Shaping an antibody to a phage connector protein

A glutamate, the first of an adjacent pair on a helix, presents its negative charge to an antibody Fv. It belongs to our target, a phage gp6-like head-tail connector protein from Lactobacillus. All structures and binding effects here are computed, not measured.

Target: MTLDELKTQLLQELNLDDTEENQSTLNALVEDSLSFVKDSVDSKADTEEMLQDGMFVRAVKTLATQMFYDRTLANGTSIGLRMMLSHLKGKVGSNGWLR

Starting antibody: VH: EVQLQQSGAELVKPGASVKLSCTASGFAITERGMHWVKQRPEQGLEWIGRIFANNGSIKYDPKFQGKATITADTSSNTAYLQLSSLTSEDTAVYYCARGMSGGYWGQGTTLTVSS VL: DIVLTQSQKFMSTSVGDRVSVTCKASQNVSSELAWYQQKPGQSPKALIYSASYRDSGVPDRFTGSGSGTDFTLTISNVQSEDLAEYFCQQSYSSQRTFGGGTKLEIK

Modelled complex:
Amino acid sequence: MTLDELKTQLLQELNLDDTEENQSTLNALVEDSLSFVKDSVDSKADTEEMLQDGMFVRAVKTLATQMFYDRTLANGTSIGLRMMLSHLKGKVGSNGWLR
Amino acid sequence: EVQLQQSGAELVKPGASVKLSCTASGFAITERGMHWVKQRPEQGLEWIGRIFANNGSIKYDPKFQGKATITADTSSNTAYLQLSSLTSEDTAVYYCARGMSGGYWGQGTTLTVSS
Amino acid sequence: DIVLTQSQKFMSTSVGDRVSVTCKASQNVSSELAWYQQKPGQSPKALIYSASYRDSGVPDRFTGSGSGTDFTLTISNVQSEDLAEYFCQQSYSSQRTFGGGTKLEIK
């Protein structure tokens, strides 16, 4: 999937109207969440290749959704997100995933 | 060893269609995006599109929408580029390439469209 | 479309010199930029990915730098075999685009 497709899917999953305001807000959250998840897994990997991994996409959507409802992350990152990041990091450690 | 072997040179007439192939060895084409690039003398490199064979996701440059059709056959580990309604503007070298994660390009296929 | 501009179409240098090839993006592409080398009569070969990481087997004299909109490929200690055209390419957008190329001539 592409980054634009991810943004569109998340807009729909959050039940938001496709307005310029909602797109702008969601773009910022998705880009911040993408950077966070990518940097936690492999900052030098090709983003579009990572976006083909279903767990990577879910991790980005999960963080963006959490930040949409709680910008300060007052309760920290979710247990589910942390488990997804741990799994994704395991792929990088074998060298097969990122290259 | 990763290799991308492309089909041989083609000489075709205007208005015809052609299907170019790119067979991968050393990896499964379901593991990486497969890209097609056009190169004409003095025109540089033009990205045509790419396919992720694992999920069927295809993206084209708008300039090639309707001109190019990218497909893949996972059983033969081969990506294809079909070009339709050929004109002299389609005369070029066509490359297949594996995504950004492992800089591998095929040797190129020369297509000549001539009356 | 994200336009990549390589302002110099031709560059001339000598063996042992240092040369820098520039690439400017029309919008922020983060670090999603690659450099390719194409020698006469050959297919392109990847040099740099993610702006600054050398691909496998690429000599240390090739270095990439930059992020956002301004990127540079630096070739130190230029060798005669570096005679080639050099292209930048962005993958920030799913619609990839290439720079127009810079032909490096060795005197």

Numbering is sequential along each chain. That glutamate, target Glu48, starts out salt-bridged to heavy Arg50 and light Arg96. The starting design is our first running best.

What comes of methionine in place of heavy Gly33 and phenylalanine in place of heavy Asn55?

Result: Predicted binding is essentially unchanged. Met33 keeps the backbone hydrogen bond to target Glu49 and adds packing, while Phe55 trades a hydrogen bond to target Gln52 for packing. The pose shifts, with gains and losses elsewhere that may cancel. Neither mutation stays.

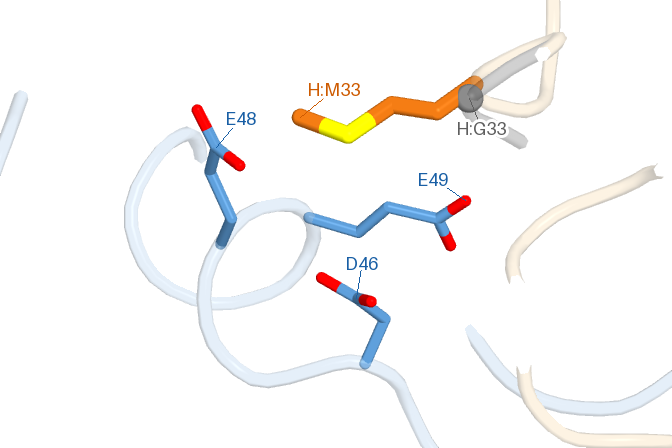
Methionine in place of heavy Gly33 near target Glu48 and Glu49, old binder overlaid on the new pose, with the old side chain gray, the new orange and the target blue. Throughout, dashed lines are the polar contacts of just the one model drawn; the description keeps to bonds found in a majority of the models.

How about serine in place of heavy Gly102?

Result: It is predicted to be tolerated, without gain. Glycine has no steady target contact, and serine only grazes target Arg99. Glycine stays.

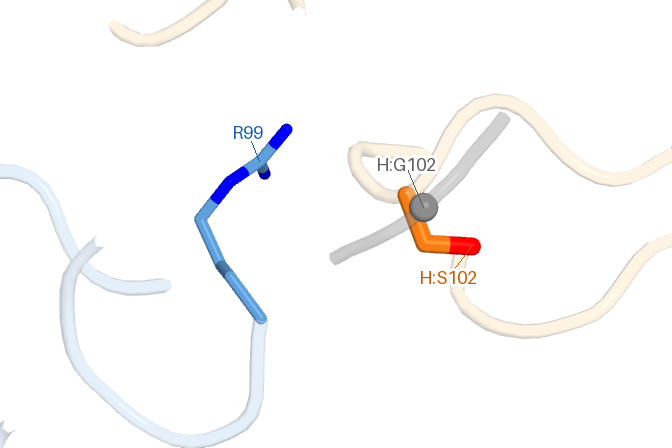
Serine in place of heavy Gly102, with target Arg99.

What follows from lysine in place of heavy Arg50 and asparagine in place of light Ser91?

Result: Predicted binding is sharply reduced. No reliable pose emerges, so new contacts are unknown. Ser91 only brushes target Asp46, whereas Arg50 bridges to target Glu48. Lysine may lack the reach, though the pairing prevents firm blame.

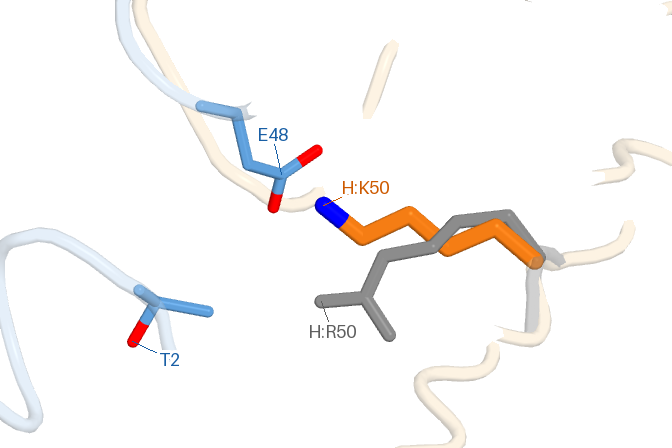
Lysine in place of heavy Arg50, overlaid on the earlier pose, with target Thr2 and Glu48.

What about histidine in place of heavy Ser101 and leucine in place of heavy Gly103?

Result: Predicted binding is improved, giving a new running best. Neither old residue holds a steady contact, nor does Leu103. His101, however, hydrogen-bonds to target Asp42 and packs against Lys44 and Ala45, while heavy Met100 gains a backbone-to-backbone bond with target Asp46. The polar ring plausibly suits this loop, but neither mutation is tested alone.

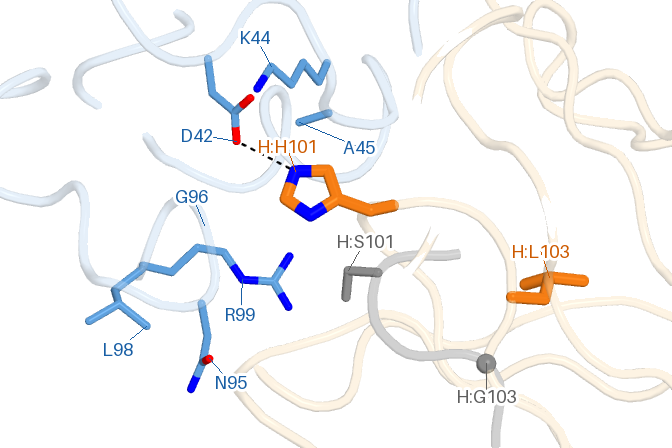
Histidine and leucine in place of heavy Ser101 and Gly103, with target Asp42, Lys44, Ala45 and Arg99.

How do serine in place of heavy Gly102 and asparagine in place of light Ser91 fare together?

Result: They are predicted to impair binding. Position 102 still has no steady contact, and Asn91 keeps the hydrogen bond Ser91 now makes with target Asp46. Heavy Met100 loses packing on target Ala45 and Glu49, which may explain the decline.

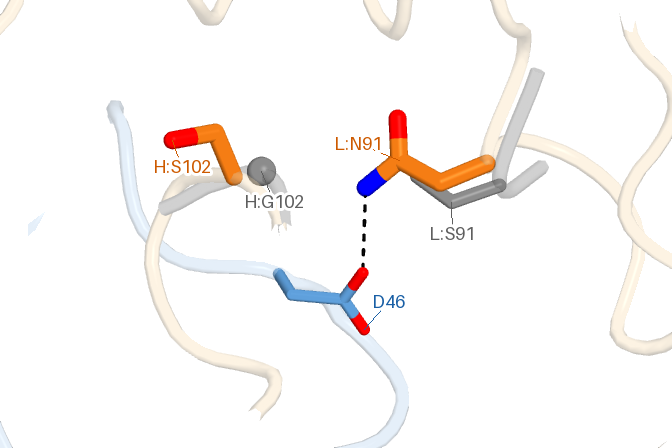
Asparagine in place of light Ser91 and serine in place of heavy Gly102, with target Asp46.

And aspartate in place of heavy Ser57, with asparagine in place of light Ser91?

Result: The pair is predicted to destabilize the complex. Asp57 loses serine's faint touch on target Gln52. Asn91 adds packing to the bond with target Asp46, but light Glu32 and Tyr92 lose hydrogen bonds to the target's Thr47 backbone and Glu31, respectively.

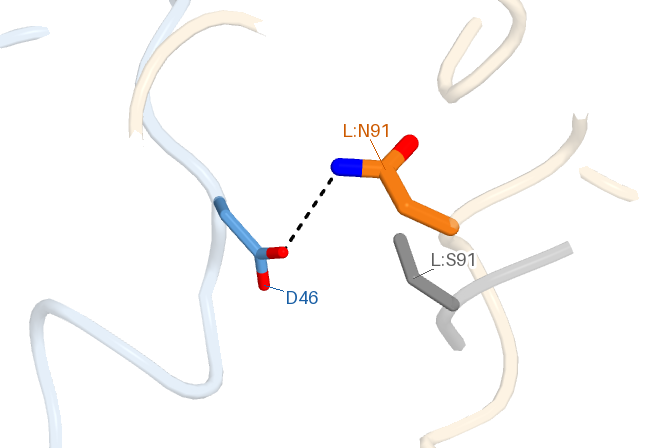
Asparagine in place of light Ser91, with target Asp46.

What happens with leucine in place of heavy Phe52 and threonine in place of heavy Asn55?

Result: This is predicted to be severely damaging, and no trustworthy pose remains. Phe52 lies against target Glu48, Glu49 and Gln52, and Asn55 bonds to that glutamine. Since phenylalanine at 55 was tolerated in an earlier pair, losing the broad ring at 52 is the likelier cause.

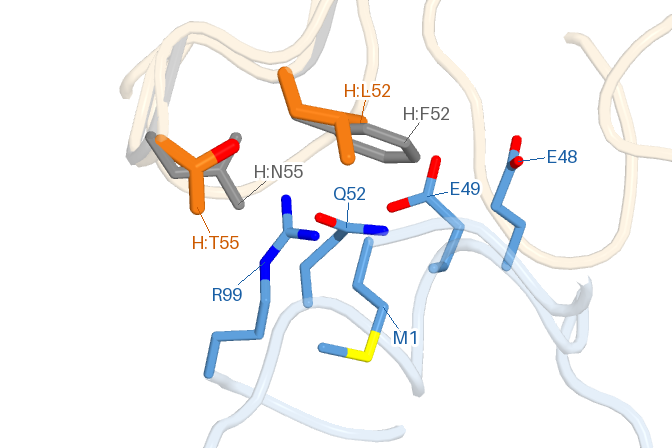
Leucine and threonine in place of heavy Phe52 and Asn55, overlaid on the earlier pose, with target Glu48, Glu49 and Gln52.

What do alanine in place of light Ser50 and histidine in place of light Ser94 do?

Result: Predicted binding stays about level. Alanine rests on target Lys44 as serine does. Histidine keeps the contact with target Thr2 but exchanges a hydrogen bond to target Glu48 for packing. Neither is carried forward.

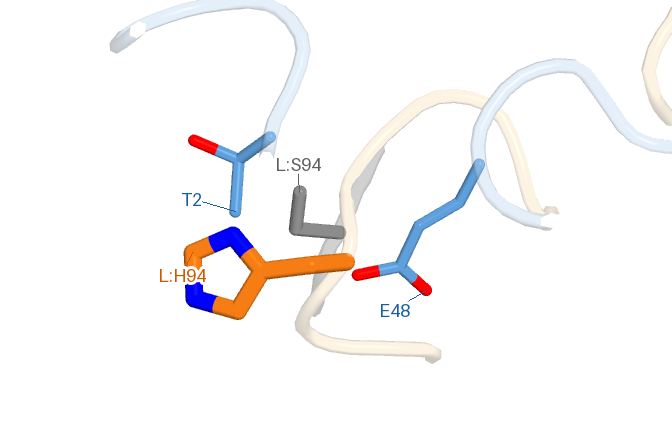
Histidine in place of light Ser94, with target Thr2 and Glu48.

How does tryptophan in place of light Tyr92 perform?

Result: It is predicted to stabilize the complex and joins the running best. Tyrosine's hydrogen bond to target Glu31 gives way to packing on both Glu31 and Leu3. Covering that greasy leucine with a larger ring probably outweighs the lost bond.

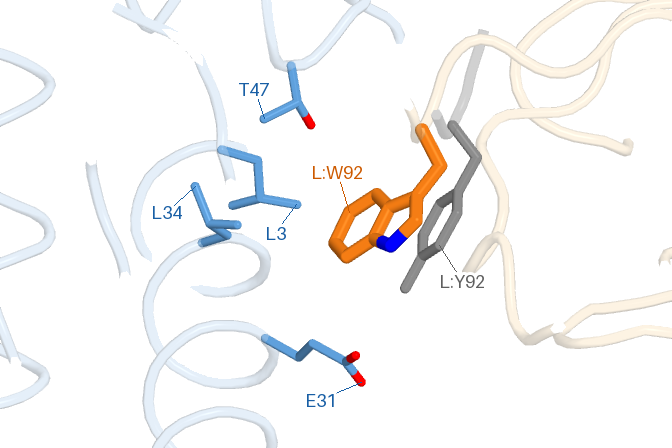
Tryptophan in place of light Tyr92, with target Leu3 and Glu31.

What about tryptophan in place of light Arg96?

Result: Predicted binding is reduced. The salt bridge to target Glu48 disappears, and tryptophan finds no steady contact. Heavy His101 also loses hold of target Asp42 and Ala45. The bulky ring seems a poor partner for this acidic patch.

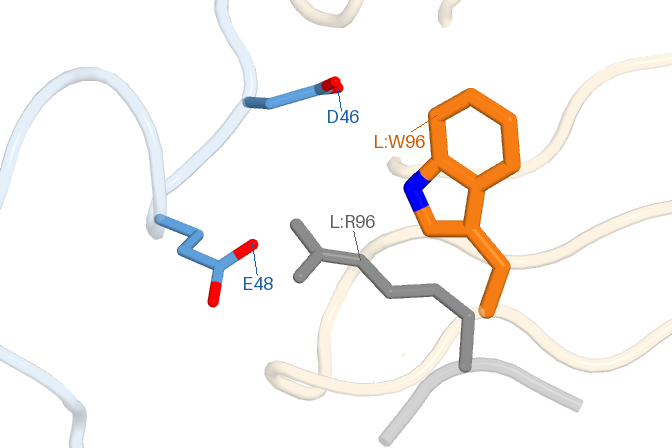
Tryptophan in place of light Arg96, with target Asp46 and Glu48.

What does arginine in place of light Ser94 bring?

Result: It is predicted to impair binding, even though a salt bridge replaces serine's hydrogen bond to target Glu48. Light Trp92 loses its packing on target Glu31. With two arginines already at Glu48, a third may crowd the site.

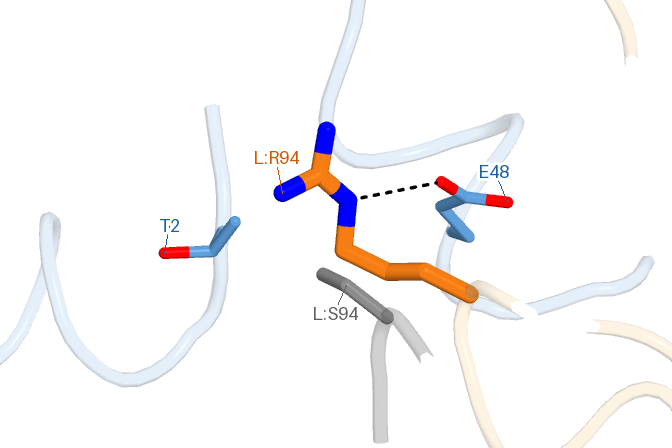
Arginine in place of light Ser94, with target Thr2 and Glu48.

How does aspartate in place of heavy Ser57 fare alone?

Result: The mutation is predicted to be damaging. Serine has no steady contact here, and aspartate merely skims target Met1 and Gln52, so contacts explain little. Repulsion from the acidic surface is one possibility.

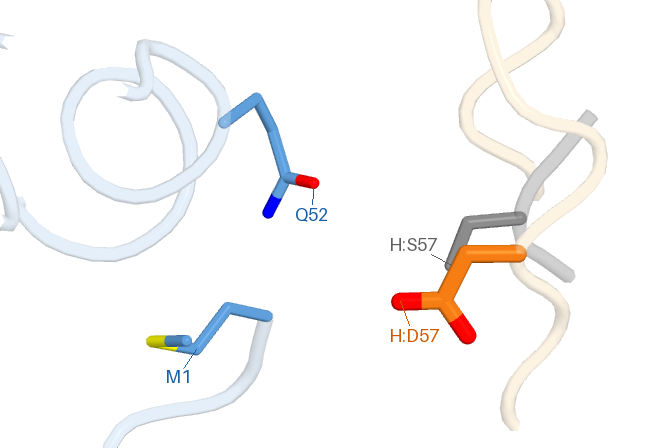
Aspartate in place of heavy Ser57, with target Met1 and Gln52.

What comes of proline in place of light Ser50 and glycine in place of light Tyr53?

Result: Together they are predicted to be advantageous, and both enter the running best. Both old residues lean on target Lys44. Proline extends that packing to target Ser43, while glycine nearly lets go. Heavy His101 gains a bond to the Lys44 backbone and light Ser30 one to target Glu31, though heavy Asn55 and Met100 lose contacts. Less bulk may let the target's loop settle differently.

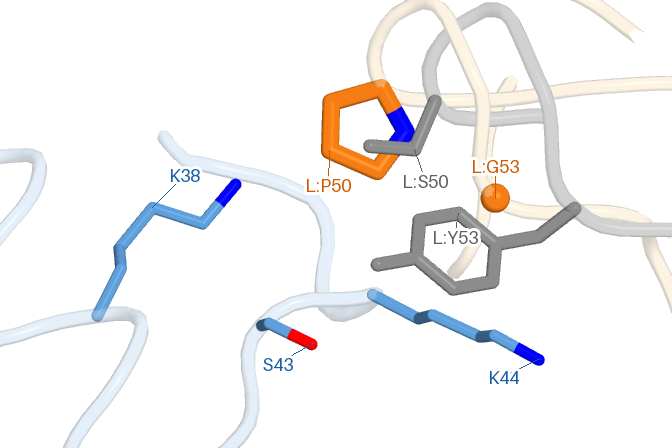
Proline and glycine in place of light Ser50 and Tyr53, with target Ser43 and Lys44.

What follows from lysine in place of heavy Arg32 and asparagine in place of light Pro50?

Result: The pair is predicted to destabilize the complex greatly. Arg32 packs on target Glu49 and bonds to the target's Leu98 backbone, whereas lysine only brushes them. Asn50 swaps proline's packing for a bond to the target's Ser43 backbone, and light Tyr49 loses its bond to target Lys38. Either mutation could be responsible.

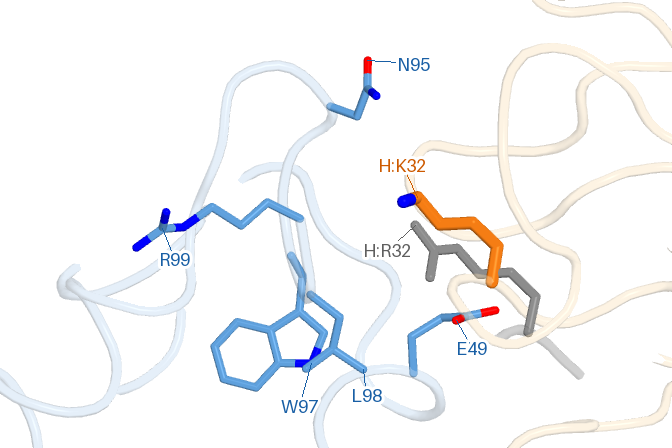
Lysine in place of heavy Arg32, with target Glu49, Trp97 and Leu98.

How about tyrosine in place of light Arg96?

Result: Predicted binding is about unchanged, and arginine stays. Salt bridges to target Asp46 and Glu48 become a hydrogen bond to Glu48, while heavy His101 shifts from target Lys44 to Asp46. Unlike tryptophan, tyrosine keeps a polar link, suggesting that charge itself is dispensable here.

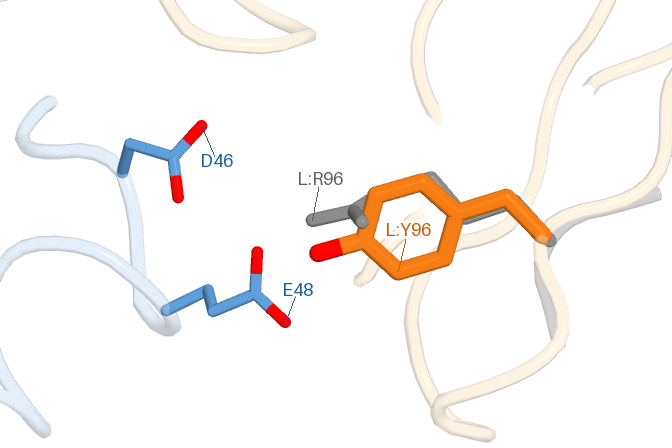
Tyrosine in place of light Arg96, with target Asp46 and Glu48.

What does glutamine in place of light Glu32 do?

Result: Predicted binding is reduced. Glutamine keeps the hydrogen bond to target Thr47 but loses the salt bridge to target Lys38. The two side chains are similar in shape, so charge probably makes the difference.

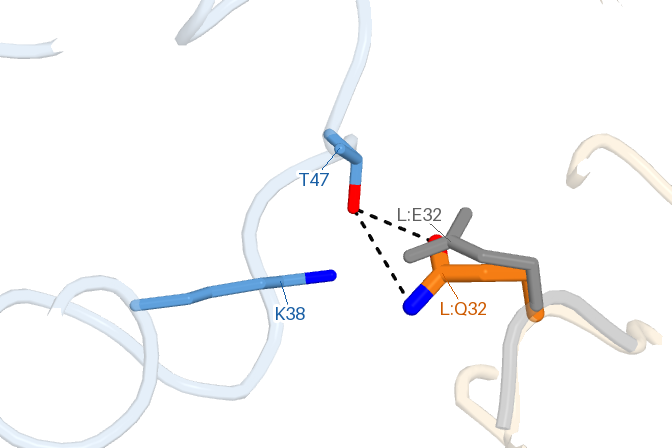
Glutamine in place of light Glu32, with target Lys38 and Thr47.

The best design overall carries heavy His101 and Leu103 with light Pro50, Gly53 and Trp92. Its predicted binding is greatly improved over the start, and its interface is confidently modelled.

Final antibody: VH: EVQLQQSGAELVKPGASVKLSCTASGFAITERGMHWVKQRPEQGLEWIGRIFANNGSIKYDPKFQGKATITADTSSNTAYLQLSSLTSEDTAVYYCARGMHGLYWGQGTTLTVSS VL: DIVLTQSQKFMSTSVGDRVSVTCKASQNVSSELAWYQQKPGQSPKALIYPASGRDSGVPDRFTGSGSGTDFTLTISNVQSEDLAEYFCQQSWSSQRTFGGGTKLEIK

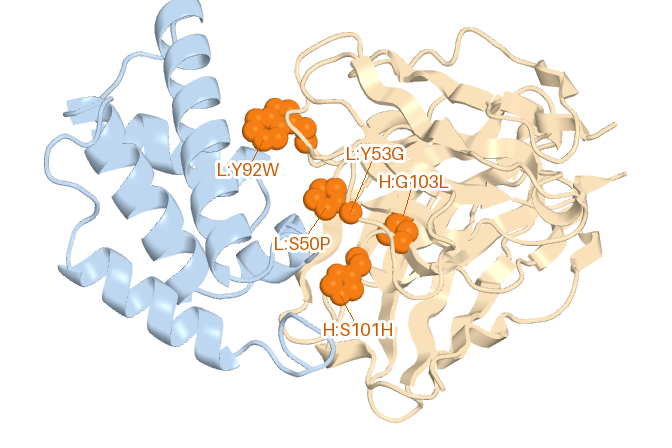
The final complex, target pale blue and antibody pale orange, with mutated side chains as orange spheres.

For this target, the predictions favor polar partners for its Glu48: heavy Arg50, and arginine or tyrosine at light 96. They favor an acid at light 32 facing target Lys38, and a large aromatic at light 92 over target Leu3 and Glu31. Evidence from paired mutations also supports heavy Phe52 and Arg32 beside target Glu49, with heavy His101 and compact residues at light 50 and 53 along the target's Lys44 loop.

They disfavor tryptophan at light 96, arginine at light 94 and aspartate at heavy 57. Asparagine at light 91 and lysine at heavy 32 or 50 also look risky, although each appears only alongside another mutation.